User: The target is a cupin type-2 domain-containing protein from unclassified Candidatus Bathyarchaeota, possibly a single domain of it: MVSQDRESVFRRTDNKANATTDTTKIDFFEIHPNFKVRVVGNGSNMTMIYLIAQPGATLPEHKHPHEHLGYCLKGEGTFRIGDETYAIRKDHSFTIPPNIPHSLKITSKEEYVAIEVFSPSRPDLLRKTFKPEETK

The starting design is an 81-residue minibinder: SPEETERQEAFALQVLTTLRANRRYWSQQLAQAQANDNGSPESQELIEQAEDQLEEVEGFYAEMQAALERIRAKRRRERQQ

The two are predicted to dock like this:
């Protein structure tokens, strides 16, 4: 049946539990020079990040088994996804299937800002957000 | 502050729930990849991916359990004041 751990962790006496979060208080960490992220959503099956990258920065080609969606809030870039190249700018979205190589170059003079979602969840990103040693 | 420590506990519990779900997912993927292993580099890559994900999950799970114990001890001290 339903796991009691899931319900007990998030259930409170009303609907106010962790339904919304002011993410402006969450620290950024770098995933690559001039690319920083904060984890802004953490569900059982998905991880959502807020990404900021500097003009001219390049996130080198890589792949992962997670399905990867994103939405550009600001700035402009060039995605290479598989063998194809795409421009991405404000109000564009992208979809990267599991295990498809991709890279991103920031082409705007302003910061590139995007929201990105991964499924299944990305504990490696969560681990960088929550540094257990710092709670000593 | 007691409010911050309470939020830290809630977050740690949420992370542990996510890690349990991630463990279930990758355990199923590993079993499926092993059952479908035909010796090809592609089939071996799927096995390695699932193994790597499980290793990440287990390492972080242990760290988070230790952190939760410390957070709960800190909360108990804060309540006694």
């Amino acid at each position: 049946m339903v796991s009691q751990d899931r319900e007990s962790v998030f259930r409170r006496t009303d609907n106010k539990a962790n339904a919304t979060t002011d993410t402006t208080k969450i620290d950024f960490f770098e995933i690559h020079p001039n690319f920083k992220v904060r984890v802004v959503g953490n569900g059982s099956n998905m991880t959502m990040i807020y990404l900021i990258a500097q003009p001219g920065a390049t996130l080198p080609e890589h792949k992962h088994p997670h399905e990867h969606l994103g939405y550009c809030l600001k700035g402009e870039g060039t995605f290479r996804i598989g063998d194809e190249t795409y421009a991405i700018r404000k109000d564009h979205s992208f979809t990267i299937p599991p295990n498809i190589p991709h890279s991103l170059k920031i082409t705007s003079k302003e910061e590139y800002v995007a929201i990105e979602v991964f499924s299944p969840s990305r504990p490696d990103l969560l681990r960088k957000t929550f540094k257990p040693e710092e709670t000593k | 502050s007691p409010e911050e420590t309470e939020r830290q506990e809630a977050f740690a519990l949420q992370v542990l729930t996510t890690l349990r779900a991630n463990r279930r997912y990758w355990s199923q993927q590993l079993a499926q990849a092993q059952a479908n292993d035909n010796g090809s580099p592609e089939s071996q890559e799927l096995i390695e991916q699932a193994e790597d994900q499980l290793e990440e999950v287990e390492g972080f799970y242990a760290e988070m359990q230790a952190a939760l114990e410390r957070i709960r001890a800190k909360r108990r001290r804060e309540r006694q004041q």

Where do they meet?

Reply: Two binder helices lie across target loops carrying N42 to S44, K63 to H66, N99, P120 and S121, along with the helical stretch around P123 to R127 and nearby F130. All structures here are computed, as is every verdict on whether binding rises, falls or holds. Each step is compared with the parent, the best design so far.

User: In the binder's second helix, Q53 grazes target P65 and H66, while F60 rests against P123, L126 and R127. Could Q53->Y with F60->E boost affinity?

Reply: No, predicted binding stays level, so the parent stands. Y53 lies against P65 and H66, but E60 only brushes R127. The binder resettles, losing its E56 salt bridge and gaining first-helix contacts with target L126 and P123. Gains and losses may cancel.

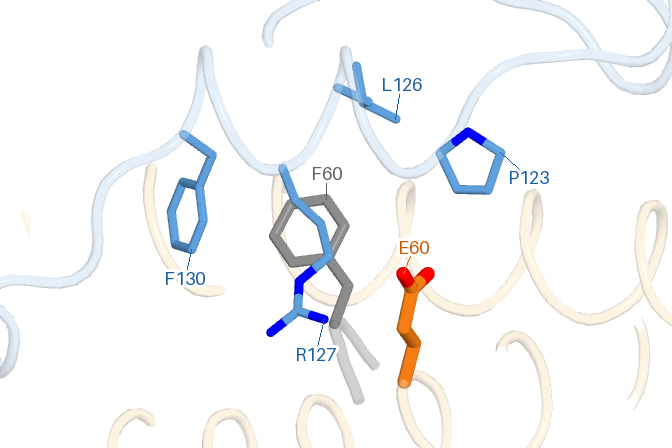
F60->E beside target P123, L126, R127 and F130, with the old side chain gray, the new one orange and the target blue. The close-ups each come from a single predicted structure, whose polar contacts are dashed; the text follows the consensus of the predictions, so the two can differ.

User: Binder F11, in the first helix, touches target F130. E56, in the second, meets D124 and forms a salt bridge with R127. If we make F11->Y and E56->Y, do we lose affinity?

Reply: No, predicted affinity is kept, and the parent stays. Y11 reaches target T129 as well as F130. Y56 covers P123 and D124 and hydrogen-bonds to R127, which plausibly compensates for the salt bridge.

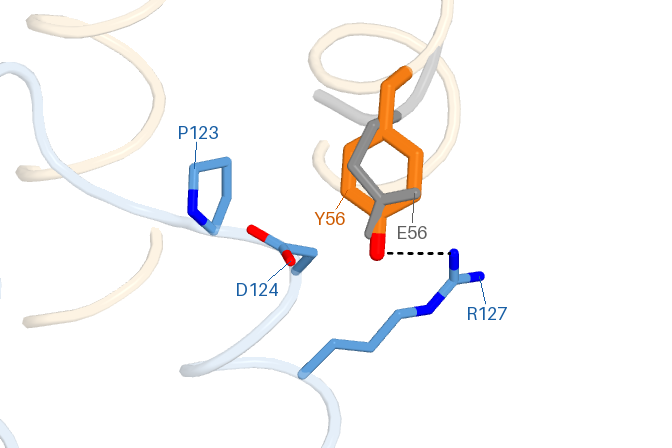
E56->Y with target P123, D124 and R127.

User: Binder N22 hydrogen-bonds to target S121, backbone included, and touches P123. Binder E45 pairs with K63. Would the N22->V, E45->S variant be preferred over the parent?

Reply: No, the parent is predicted to bind better. V22 still touches P123 but has no side-chain group for hydrogen bonding, and the short, neutral S45 loses contact. Either missing polar link could be responsible.

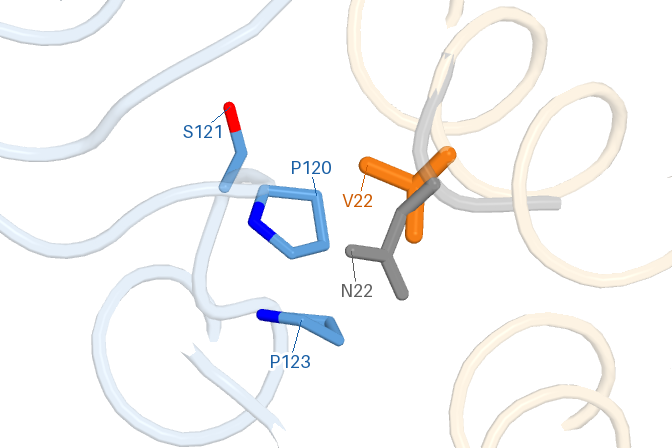
N22->V with target P120, S121 and P123.

User: In the second helix, Q49 touches target P65 and hydrogen-bonds to N99, while G59 hardly reaches R127. Is Q49->N with G59->W tolerated without loss of affinity?

Reply: No, predicted affinity drops. N49 keeps both partners and W59 leans on R127, but binder E56 leaves target D124. The bulky ring may disturb that neighbourhood, though the contacts give no clear explanation.

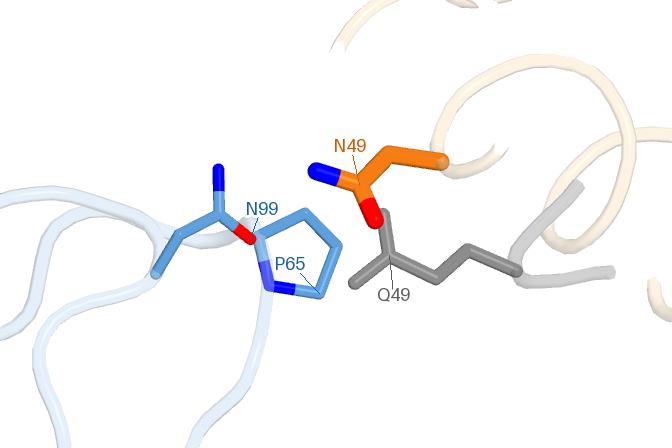
Q49->N with target P65 and N99.

User: Binder Y25 lies against target P120, and E45 has its salt bridge to K63. Is Y25->K with E45->K predicted to strengthen or weaken binding?

Reply: It is predicted to weaken it greatly. K25 leaves P120 and hydrogen-bonds to the target's N45, while the binder's K45 finds no partner. Losing a ring against proline and putting a positive charge near K63 are both plausible costs.

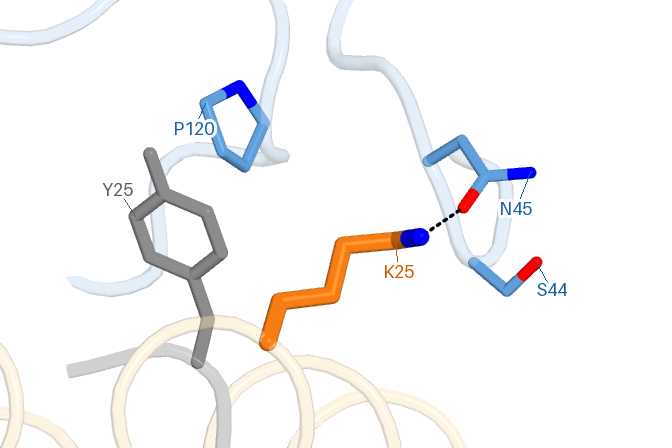
Y25->K with target S44, N45 and P120.

User: In the first helix, F11 contacts target F130 and L19 contacts P123. Characterise the binding outcome of F11->L with L19->W.

Reply: Predicted binding is impaired. L11 still meets F130, but W19 makes no lasting contact. The binder moves, and its E56 loses target D124 and R127. Tryptophan may be too large for the space beside P123.

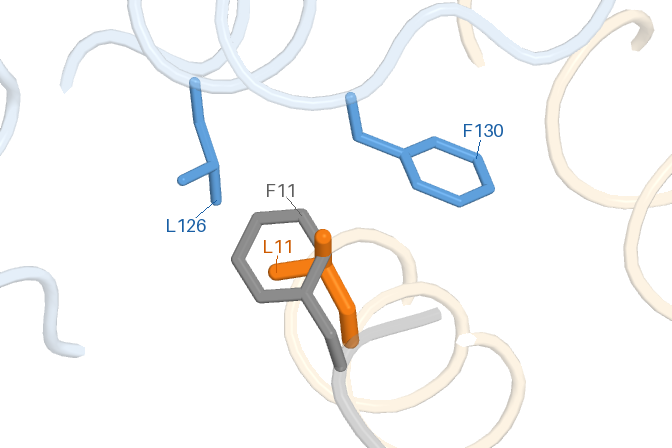
F11->L with target L126 and F130.

User: Binder N22 holds target S121 and P123, and E63 forms a salt bridge with R127. Could N22->D with E63->N boost affinity?

Reply: No, it is predicted to reduce binding sharply. D22 keeps a hydrogen bond to S121 but loses the backbone bond and P123. N63 merely skims R127 and T135. Aspartate lacks asparagine's hydrogen-bond-donating amide, and position 63 loses its charge, so both may contribute.

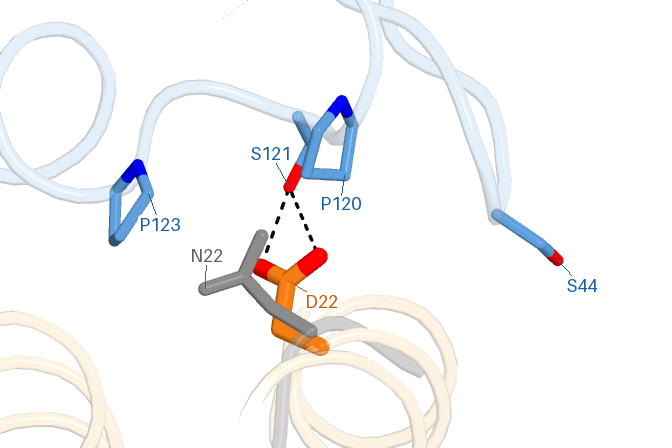
N22->D with target S44, P120, S121 and P123.

User: Binder L13 touches target V9, and Y25 covers P120. If we make L13->M and Y25->N, do we lose affinity?

Reply: Yes, predicted affinity falls steeply. M13 loses contact, and N25 trades P120 for a hydrogen bond to target N45. Binder N22 also slips from P123 and the S121 backbone. Both polar replacements at 25 abandon P120, suggesting the ring matters, though neither comes alone.

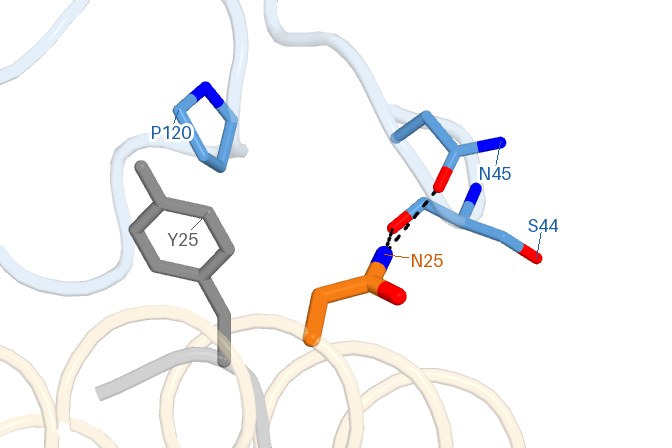
Y25->N with target S44, N45 and P120.

User: Binder R7, in the first helix, has no stable target contact. R70, late in the second, grazes P132 and E133. Would the R7->A, R70->H variant be preferred over the parent?

Reply: Yes, it is predicted to bind better and becomes the parent. A7 makes no contact, and H70 only brushes T135. The binder repositions, bringing its V15 against target L126 while F60 leaves P123. The new side chains' contacts do not explain the gain, so the effect may be indirect.

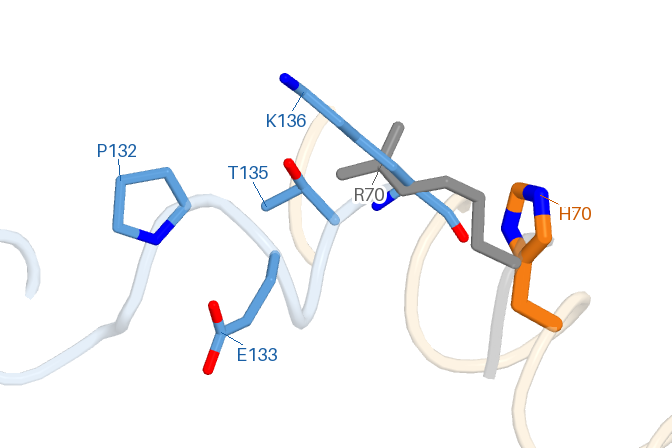
R70->H with target P132, E133, T135 and K136.

User: In this parent, V15 sits against target L126 and H70 brushes T135. Is V15->I with the reversal H70->R tolerated without loss of affinity?

Reply: No, predicted affinity declines. I15 meets F130 instead of L126, and R70 skims P132, E133 and T135. The parent's hydrogen bond from binder Q53 to target H66 disappears. Either replacement could be unsettling the fit.

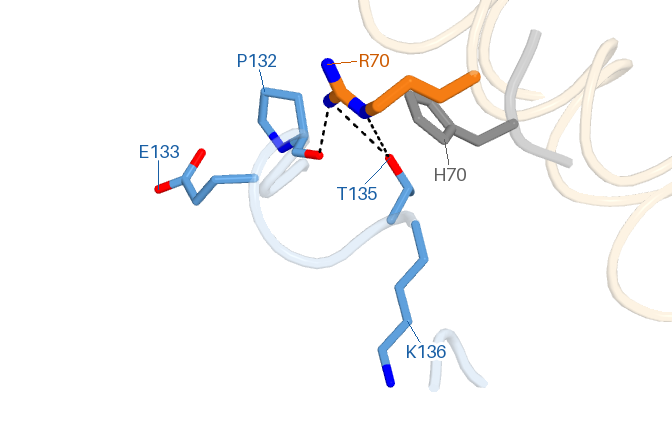
H70->R with target P132, E133, T135 and K136.

User: Binder W26 spans target P65 and P120, and Q53 hydrogen-bonds to H66. Is W26->F with Q53->E predicted to strengthen or weaken binding?

Reply: It is predicted to weaken it substantially. F26 still touches both prolines, while E53 meets P65 without bonding to H66. Binder E56 also loses target D124 and R127. The smaller ring or the new charge may tilt the binder.

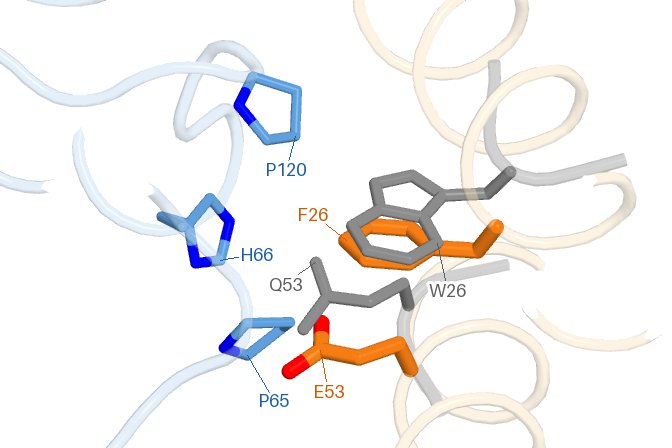
W26->F and Q53->E with target P65, H66 and P120.

User: Binder A21 nestles against target S44, and R72 has no lasting contact. Characterise the binding outcome of A21->L with R72->K.

Reply: The prediction is impaired binding. L21 still touches S44 and K72 remains unengaged, but binder T18 loses its hydrogen bond to target N42. Leucine's bulk may push the first helix away from that loop.

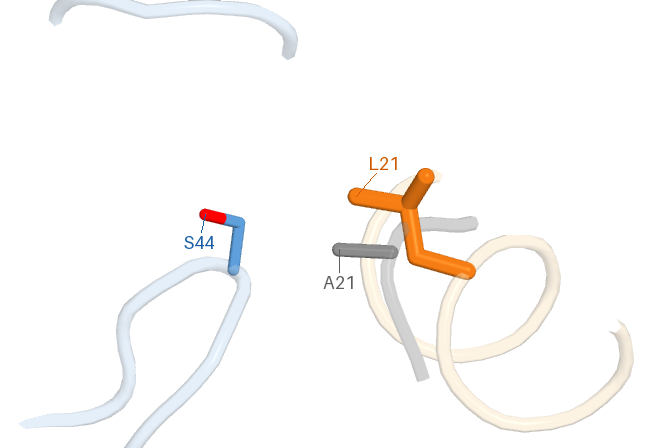
A21->L with target S44.

User: Binder A10 makes no regular contact, while Q49 touches target P65 and bonds to N99. Could A10->Q with Q49->E boost affinity?

Reply: No, it is predicted to reduce binding. Q10 gains no partner, and E49 keeps the N99 bond but leaves P65. A charged group may sit less comfortably beside proline than a neutral amide does.

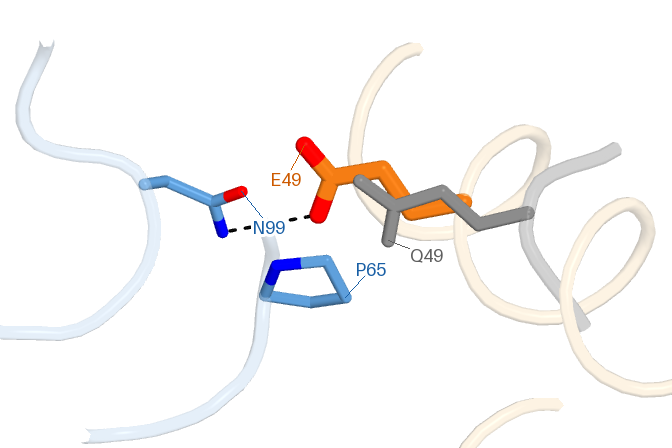
Q49->E with target P65 and N99.

User: Binder V15 contacts target L126, and E63 pairs with R127. If we make V15->I and E63->L, do we lose affinity?

Reply: Yes, predicted affinity falls a long way. I15 loses contact, and L63 exchanges the salt bridge for contact with F130. Both neutral replacements at 63 accompany large losses, which suggests the charge matters. However, I15 also appears in an earlier losing pair.

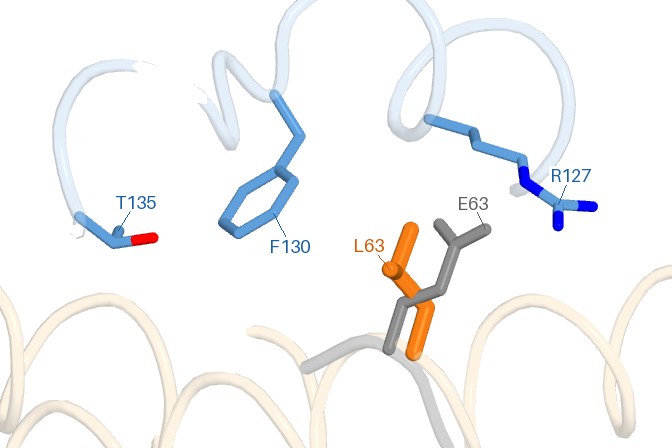
E63->L with target R127, F130 and T135.

User: Binder W26 bridges target P65 and P120, while R75 has no persistent contact. Would the W26->F, R75->Q variant be preferred over the parent?

Reply: No, the parent is predicted to bind far better. F26 retains both prolines and Q75 touches nothing consistently, yet the binder shifts, breaking its E45 link to target K63 and its Q53 link to H66. With both F26 variants faring badly, tryptophan's larger ring probably helps position the helices.

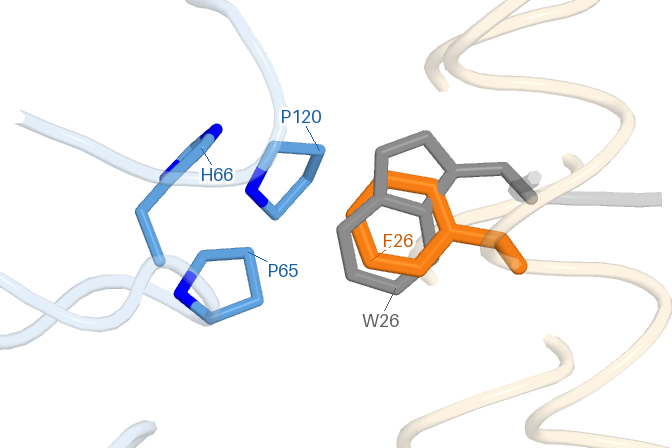
W26->F with target P65, H66 and P120.

User: Binder E6 has no firm contact, while E56 touches target D124 and pairs with R127. Is E6->I with E56->D tolerated without loss of affinity?

Reply: No, much predicted affinity is lost. I6 stays unengaged, and D56 scarcely reaches R127. Aspartate keeps the charge but is one carbon shorter. Since the variant with the long, neutral Y56 holds level, reach may matter more than charge here.

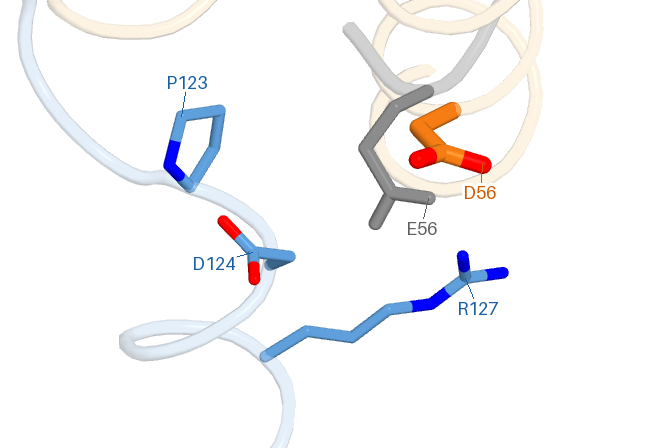
E56->D with target P123, D124 and R127.

User: In the current parent, F11 has no stable contact. T18 touches target G43 and hydrogen-bonds to its backbone and to N42. Is F11->Q with T18->S predicted to strengthen or weaken binding?

Reply: It is predicted to strengthen it, making this the new parent. Q11 lies against F130, and S18 keeps both hydrogen bonds. Binder V15 gains target F130 and F60 regains P123, though A67 leaves F130. Dropping threonine's methyl or an idle ring may let the helices settle better, but their effects cannot be separated.

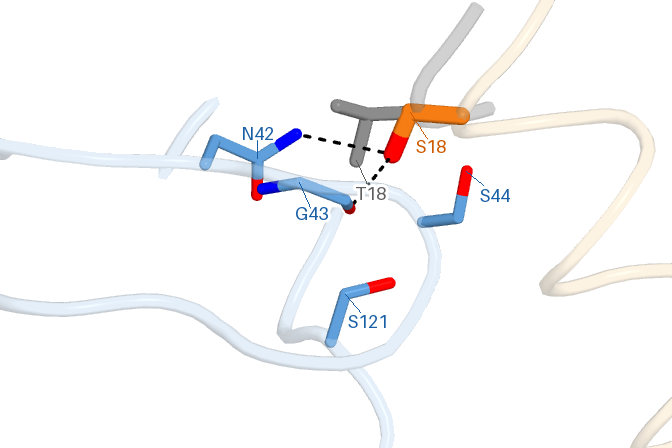
T18->S with target N42, G43, S44 and S121.

User: Which design is best overall?

Reply: The one carrying R7->A, F11->Q, T18->S and R70->H. It is predicted to bind far better than the start, with a confidently modelled interface: SPEETEAQEAQALQVLTSLRANRRYWSQQLAQAQANDNGSPESQELIEQAEDQLEEVEGFYAEMQAALEHIRAKRRRERQQ

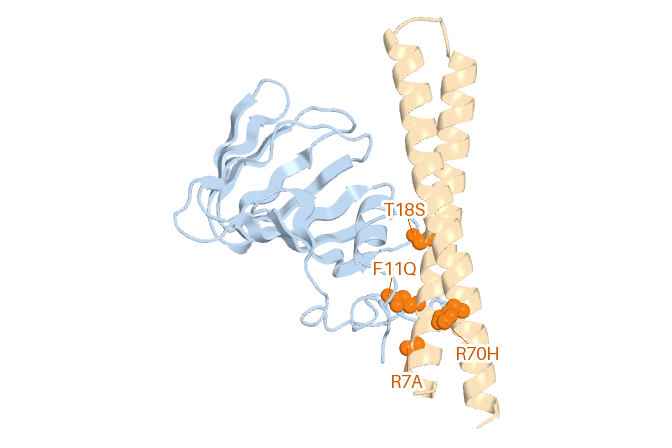
The final complex, with the target pale blue, the binder pale orange and side chains that differ from the start as orange spheres.

User: What does this target want from a binder?

Reply: Every replacement comes paired with another, so individual preferences are inferences. The predictions favor large rings at binder Y25 and W26 against target P120 and P65. They also favor nonpolar V15, L19, F60 and M64 over the patch formed by target P123, L126 and F130, although a variant lacking F60 holds level.

Around that packing, they favor a small hydroxyl at binder 18 for target N42 and G43, alanine at 21 beside S44, and neutral amides: N22 for S121, Q49 for N99 and Q53 for H66. Binder glutamates at 45 and 63 suit target K63 and R127, and position 56 seems to need a side chain long enough to reach R127.

The predictions argue against added bulk at binder 15, 19 and 21, smaller side chains at 26 and 56, giving up the ring at 25, acids at 22, 49 and 53, and removing the negative charge at 45 or 63.